Target, large ribosomal subunit protein uL11 from Polyphaga: MPPKFDPTEIKYVYMRCVGGEVGATSSLAPKIGPLGLSPKKVGDDIAKGTADWKGLKITVQLKIQNRQATISVVPSASSLIIRALKEPPRDRKKQKNIKHTGNITFDEIIAIARQMRPRSMAKQLSGTVKEVLGTAQSVGCTIDGKAAHDVIDEVNEGTIEVPDE

Starting design, a 72-residue minibinder: PSIPALELQVRLLRMKLAVLFRQLRAVDAADRGGDPALERRRLELREQQVDTREEIFDVRGMIKMKMAEEAQ

A model of the two together, with the target as the first chain:
Amino acid sequence: MPPKFDPTEIKYVYMRCVGGEVGATSSLAPKIGPLGLSPKKVGDDIAKGTADWKGLKITVQLKIQNRQATISVVPSASSLIIRALKEPPRDRKKQKNIKHTGNITFDEIIAIARQMRPRSMAKQLSGTVKEVLGTAQSVGCTIDGKAAHDVIDEVNEGTIEVPDE
Amino acid sequence: PSIPALELQVRLLRMKLAVLFRQLRAVDAADRGGDPALERRRLELREQQVDTREEIFDVRGMIKMKMAEEAQ
């Protein structure tokens, strides 16, 4: 059966990139070339569609239909955490690896977890909250002045209440 | 990719996280403070952890989408 594009068929491709940057064509071509898309044009579209996230690693969703790609930003847990820290702008050319020492509130963690629910296999919001806290631990920030692992323990013990939704 | 293949990918990524965690503990045990090479290594490992955790979110999102497609 010859391969044909069904103009009503929708395909999703996810990839990580740094916001506002044109990704290498070689990393795009294997994912989108067989779908009939120009890696150069898609790379340019990604850079334009992610300008609000300049300098942050994010996930982009490519909704591919009828040989056209629609670019959507899927905010990553880490990028949402880092934006919530409200750190001063940084020059990645001067500092390759950025140290994050700020603090975020537990209410902000809950808000981020709600956004991450579609990409979490946890059955309840509290499970997704713990996944987000794990990311905050790796980022290096504190939650209400506490280490993320201590906050995870408090969630497990029921000392901190997490809404059902 | 199939749902079993995506689930395998999540398992491999979680193993990578365990390795990164052990490497961070080794850096912390060796660091008496003020060693720029160890601080640089710590930040590199944390960034790798963040990337790996985000990759797990992405793959789990794909699993959920494929489960929804197969349910129709």
């Amino acid at each position: 059966m010859p391969p044909k594009f069904d103009p009503t068929e929708i395909k999703y491709v996810y990839m990580r990139c740094v916001g506002g940057e044109v990704g290498a064509t070689s990393s795009l071509a294997p994912k989108i070339g067989p779908l009939g898309l120009s890696p150069k044009k898609v790379g340019d579209d990604i850079a334009k569609g992610t300008a609000d996230w300049k300098g942050l690693k994010i996930t982009v969703q490519l909704k591919i239909q009828n040989r056209q790609a629609t670019i959507s930003v899927v905010p990553s847990a880490s990028s949402l955490i880092i934006r919530a820290l409200k750190e001063p702008p940084r020059d990645r050319k001067k500092q390759k690896n950025i140290k994050h020492t700020g603090n975020i509130t537990f209410d902000e963690i809950i808000a981020i977890a709600r956004q991450m629910r579609p990409r979490s296999m946890a059955k309840q919001l509290s499970g997704t909250v713990k996944e987000v806290l794990g990311t905050a631990q790796s980022v290096g920030c504190t939650i209400d002045g506490k280490a993320a692992h201590d906050v995870i323990d408090e969630v497990n013990e029921g000392t901190i209440e997490v809404p059902d939704e | 990719p199939s749902i079993p293949a995506l689930e395998l990918q999540v398992r491999l990524l979680r193993m990578k996280l365990a390795v990164l965690f052990r490497q961070l503990r080794a850096v912390d045990a060796a660091d008496r403070g003020g060693d720029p090479a160890l601080e640089r290594r710590r930040l590199e490992l944390r960034e790798q952890q963040v990337d790996t955790r985000e990759e797990i979110f992405d793959v789990r999102g794909m699993i959920k989408m494929k489960m929804a497609e197969e349910a129709q």

The binder lays its second helix across the target. Binder residues 39 to 47 face the loop carrying target R92, N97 and K99. Residues 49 to 58 meet the helices bearing target A77, S78 and E131 to V139, along with strand residues R16, K57 and T59. Residues 60 to 65 reach the target's R117 to M121 segment and its Y12 and Y14.

All structures and binding effects here are a prediction model's estimates, and none is measured. Each round edits the baseline, the best design so far.

## Round 1

E44D+K64L gives a large predicted loss, and the model cannot place the variant reliably. In the baseline, binder E44 only grazes target N97, whereas K64 hydrogen-bonds to the backbone of target R117 and S120 and lies against P118 and M121. Leucine has no amine to offer those backbone carbonyls, which makes K64L the likelier cause.

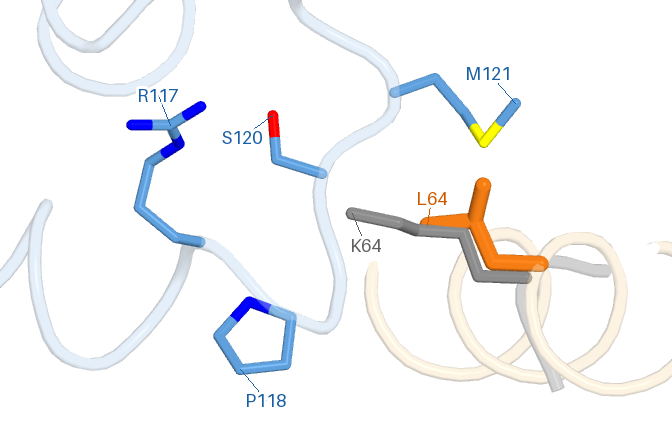
K64L near target R117, P118, S120 and M121, with the variant laid onto the earlier pose (old side chain gray, new one orange, target residues blue). In every panel, a dashed line is a polar contact in that particular model; the text counts only contacts that most of the models share.

## Round 2

E39W+R60H leaves predicted binding about unchanged. Binder W39 rests against target K99 in place of a salt bridge, and H60 stays on target M121 but gives up the arginine's bridge to E131. Elsewhere, binder E47 loses its bridge to target R92, while binder M67 settles on target M121. These ion pairs seem individually dispensable, unless the new packing offsets their loss.

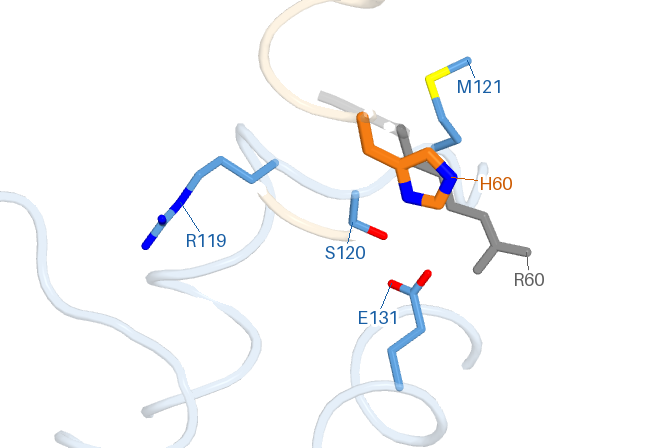
R60H beside target R119, S120, M121 and E131.

## Round 3

L43Y+K64W is predicted to bind much more weakly, with no dependable binding mode. Binder L43 normally sits against target N97 and K99, where tyrosine may be too bulky. Tryptophan at 64 again removes the amine that reaches the target backbone. Either edit could be responsible, although position 64 is shared with round 1.

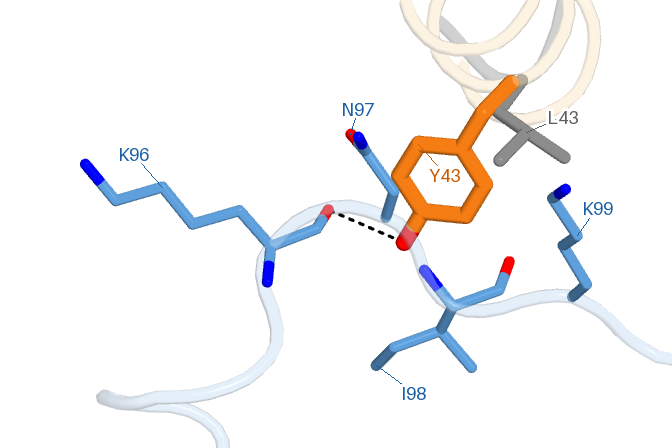
L43Y beside the target loop from K96 to K99.

## Round 4

E47L+E54Q falls far behind in the prediction, and its placement is uncertain. Leucine cannot reproduce the salt bridge from binder E47 to target R92 or its hydrogen bond to N97. Binder E54 nestles among target R16, S76, A77 and S78, bonding to the backbone of the last two. Backbone NH groups near the start of a helix favor a negative charge, so even the similarly shaped glutamine may be a poor substitute.

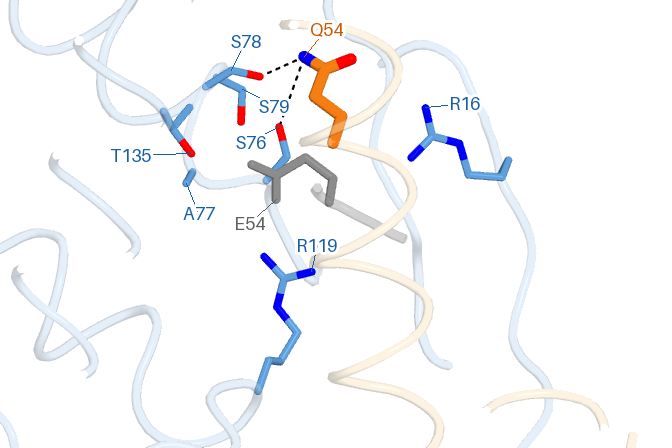
E54Q among target R16, S76 to S79, R119 and T135.

## Round 5

The prediction for L43I+F57T is a large loss. Binder I43 keeps the leucine's contacts with target N97 and K99. Binder F57, however, fills a pocket lined by target A77, M116, R119 and E131, and the small threonine merely brushes M116 and R119. The bridge from binder R60 to target E131 also disappears. The emptied pocket is the most plausible explanation.

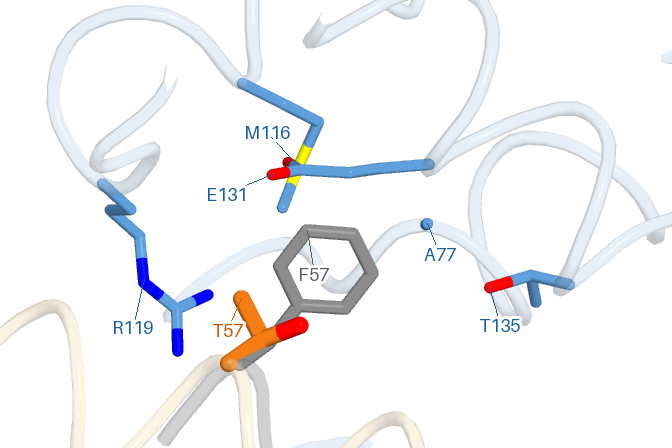
F57T amid target A77, M116, R119, E131 and T135.

## Round 6

E47D+M65Q comes out ahead in the prediction and becomes the baseline. The shorter D47 keeps the salt bridge to target R92 and the hydrogen bond to N97, and now also packs against N97. Binder Q65 gives up the methionine's contact with target Y12 without finding a steady partner, while binder M67 comes to rest on target M121. A snugger fit at the loop may help, but the two edits cannot be credited separately.

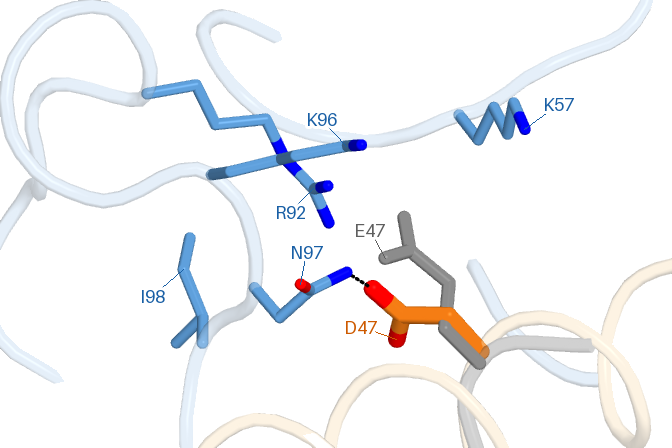
E47D near target K57, R92, K96, N97 and I98.

## Round 7

E44M+Q49L brings a predicted loss. Binder position 44 remains at the fringe of target N97 with either side chain. Binder Q49 lies against target S138 and hydrogen-bonds to it, whereas leucine cannot bond to the hydroxyl and hardly reaches it. Losing that polar contact probably accounts for the result.

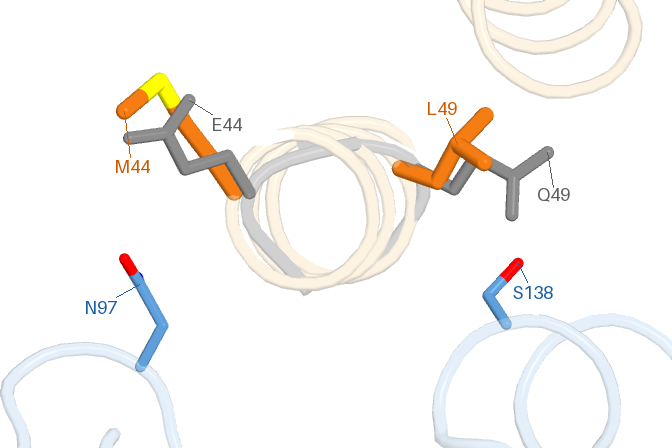
Q49L and E44M with target S138 and N97.

## Round 8

With R46Y+V50N, predicted binding is much weaker. Binder Y46 leans on target S138, which the arginine only skims. Binder V50 covers target S138 and V139, but asparagine retains only S138, putting a polar amide where a nonpolar contact used to be. Binder E39 also loses target K99, and binder D47 loses target N97. The edits may together shift this end of the helix.

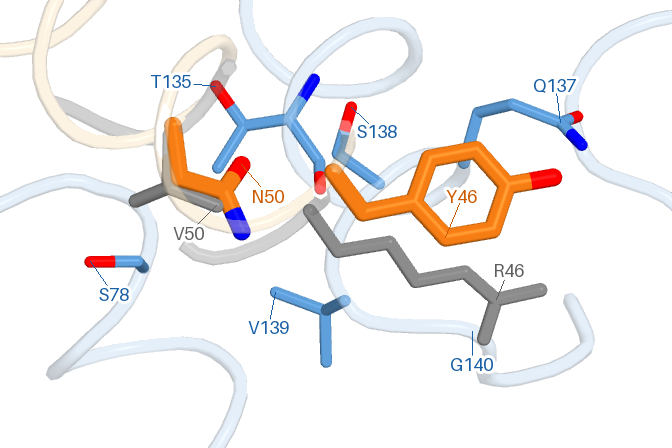
V50N and R46Y near target S78, T135 and Q137 to G140.

## Round 9

F57W+K64Y produces a large predicted loss. Binder W57 keeps the phenylalanine's pocket contacts, extends to target S120 and V132, and hydrogen-bonds to T135. Binder Y64 loses the lysine's bonds to the backbone of target R117 and S120 and makes only glancing contact with P118 and M121. Since the pocket remains filled, suspicion again falls on removing K64.

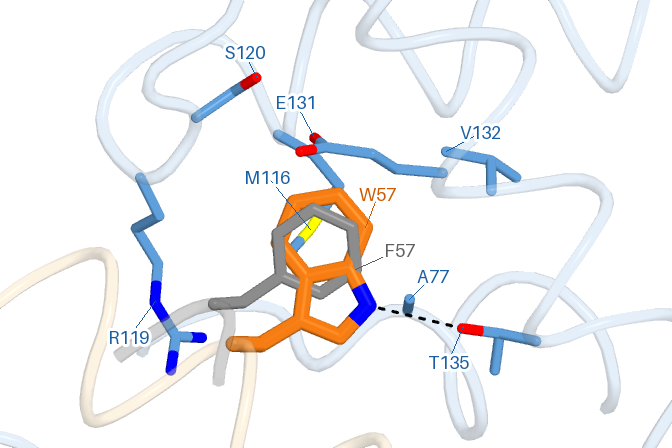
F57W among target A77, M116, R119, S120, E131, V132 and T135.

## Round 10

F57W+R60H+M67R is predicted to bind more tightly, and all three edits carry forward. Binder W57 again reaches beyond the phenylalanine, adding target S120, T128 and V132 and a hydrogen bond to T135. Binder H60 holds target M121 without the bridge to E131, R67 largely withdraws from target M121, and binder Q49 stops packing against target S138.

The fuller pocket could explain the gain, though no edit is isolated. Tryptophan is evidently tolerated here, which supports K64Y as the main problem in round 9.

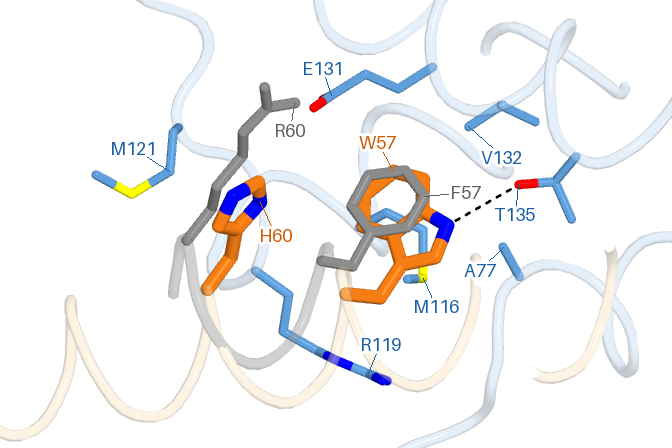
F57W and R60H near target A77, M116, R119, M121, E131, V132 and T135.

## Round 11

L43F+E54P comes out far behind in the prediction, with no convincing docked structure. Proline removes the carboxylate through which binder E54 bonds to the backbone of target A77 and S78 and to the S78 hydroxyl, and it may also kink the binder's helix. Phenylalanine could crowd target K99, which binder L43 touches. The proline is the stronger suspect, but an aromatic ring at 43 also features in round 3.

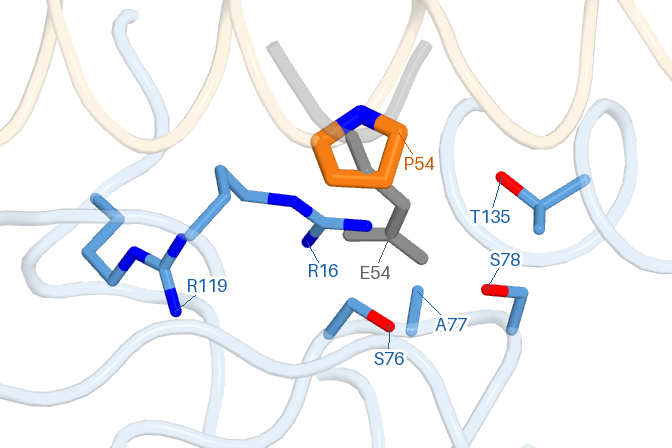
E54P beside target R16, S76, A77, S78, R119 and T135.

## Round 12

E54D+W57F yields a predicted gain and becomes the baseline. Binder D54 lets go of target A77, keeps the bonds to the backbone and hydroxyl of S78, and forms a salt bridge with R16. Binder F57 returns to its original contacts with target A77, M116, R119 and E131.

The shorter acid may be better placed between target R16 and S78, although both edits could contribute. The tryptophan's extra contacts are not needed in this combination.

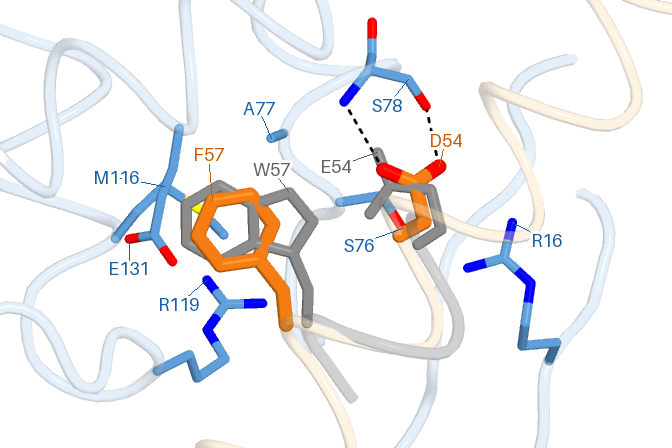
W57F and E54D with target R16, S76 to S78, M116, R119 and E131.

## Round 13

D47E+H60Q+Q65M makes no appreciable predicted difference, so the baseline stands. In this baseline, binder D47 pairs with target K57, and binder Q65 hydrogen-bonds to target Y14. Binder E47 keeps that pairing and adds target R92 and N97, while Q60 stays on target M121 and bonds to the backbone of R119. Binder M65 loses the bond to target Y14 and only grazes Y14 and Q61. These changes may cancel, or each may matter little.

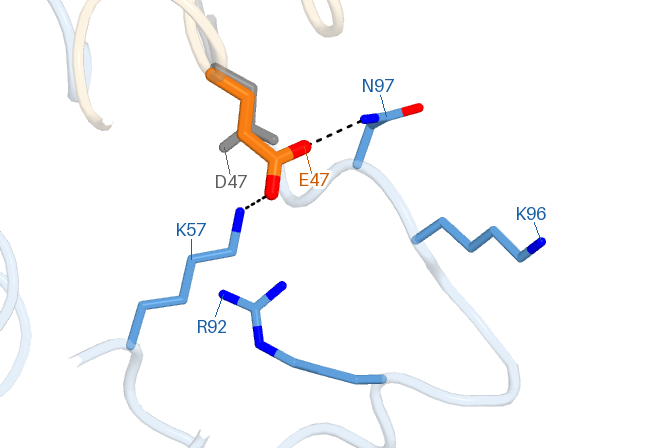
D47E near target K57, R92, K96 and N97.

## Round 14

Q9E+E55M is level with the baseline in the prediction and is not kept. Binder position 9, on the first helix, has no lasting target contact in either form. Binder M55 lies against target R16, which the glutamate scarcely reaches, but this added packing has no evident benefit.

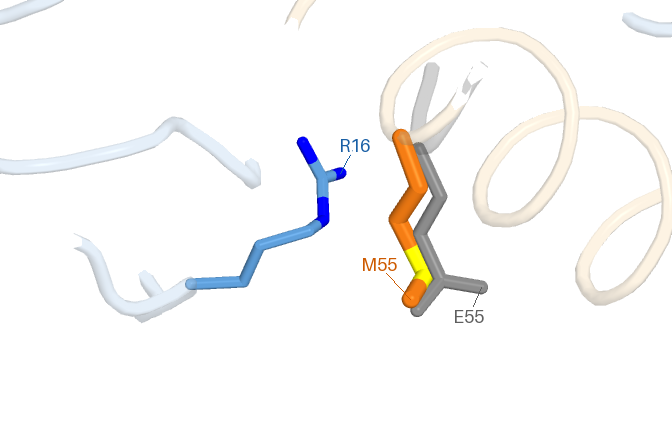
E55M beside target R16.

## Round 15

Predicted binding holds steady with E55D+H60N, and the baseline is retained. Binder D55 forms a salt bridge with target R16 while binder D54 loses its own, so the arginine appears simply to change partners. Binder N60 touches target M121 as histidine does, suggesting that this contact suits several side chains.

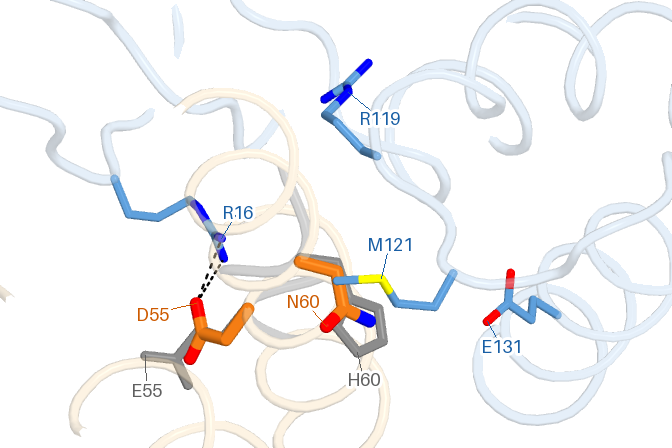
H60N and E55D near target R16, R119, M121 and E131.

## Round 16

E44D+E55Q gives neither a predicted gain nor a loss and is set aside. Binder D44 just brushes target K96 and N97, and Q55 rests on target R16, with no apparent need for a charge at 55. The tolerance of E44D here strengthens the case against K64L in round 1.

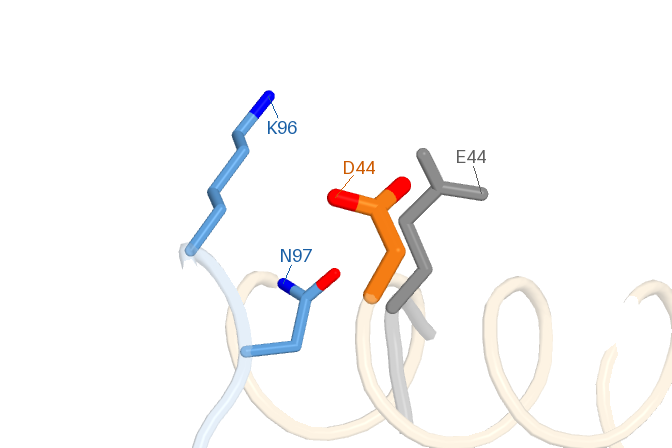
E44D near target K96 and N97.

## Round 17

R46Q+D47T roughly ties with the baseline in the prediction and is not adopted. Binder Q46, like the arginine, stays at the edge of target S138. Binder T47 trades the salt bridge with target K57 for packing against N97, and binder L43 picks up target I98. An acid at 47 thus seems optional, which points toward E54Q in round 4, although that round uses leucine at 47 on an earlier baseline.

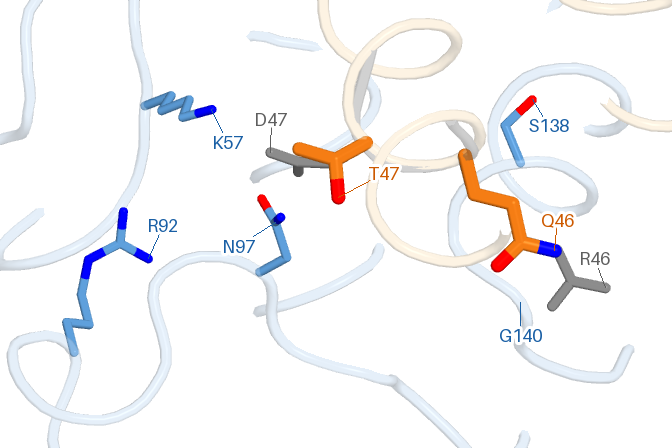
D47T and R46Q near target K57, R92, N97, S138 and G140.

## Round 18

I63N+E69F has essentially no predicted effect, leaving the baseline in place. Binder N63 sits more fully against target M121 than the isoleucine does, while F69 loses the glutamate's faint contact with target Y12. Both positions appear peripheral.

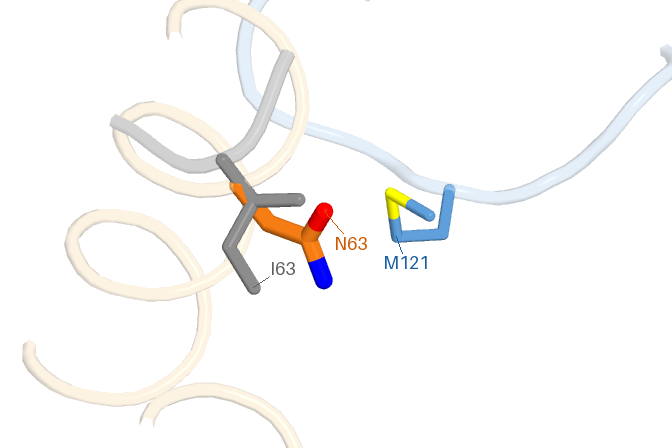
I63N beside target M121.

## Round 19

L43Q+R67M is predicted to bind about as tightly as the baseline, which is kept. Binder Q43 loses the leucine's packing against target K99, and position 67 only skims target M121 with either residue. The leucine contact therefore seems to contribute little.

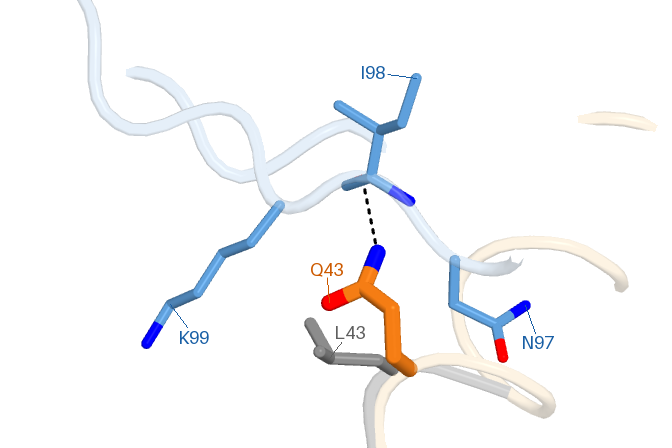
L43Q beside target N97, I98 and K99.

## What the predictions favor

The best design overall is the one from round 12, carrying E47D+E54D+R60H+M65Q+M67R. It has a confidently modelled interface and is predicted to bind much more tightly than the starting design.

Final sequence: PSIPALELQVRLLRMKLAVLFRQLRAVDAADRGGDPALERRRLELRDQQVDTRDEIFDVHGMIKQKRAEEAQ

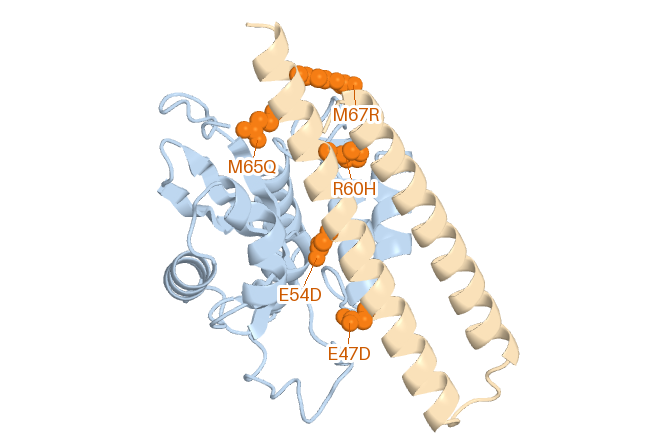
The final complex, with the target in pale blue, the binder in pale orange and side chains that differ from the start as orange spheres.

Because edits always arrive in combination, the preferences of single positions are inferences. The predictions favor an acid at binder 54, with aspartate in the best design, facing target S78 and R16. They favor an aromatic ring at 57, phenylalanine or tryptophan, in the pocket of target A77, M116, R119 and E131. They also favor lysine at 64, bonding to the backbone of target R117 and S120. Nearby, a nonpolar valine at 50 suits target V139, and a hydrogen-bonding glutamine at 49 suits target S138.

Binder D51, R53, D58 and M62 contact target K57, G134 to S138, T59 and Y14 respectively, but they are never edited, so their importance is untested. Binder positions 39, 44, 47, 55, 60, 63, 65, 67 and 69 accept at least some substitution, and extra contacts there do not reliably improve predicted binding.

The predictions argue against leucine or aromatic residues at 64, glutamine or proline at 54, a small side chain at 57, asparagine at 50 and leucine at 49. Aromatic residues at 43 and 46 also warrant caution, since they appear only in variants with large predicted losses, though always alongside another suspect edit.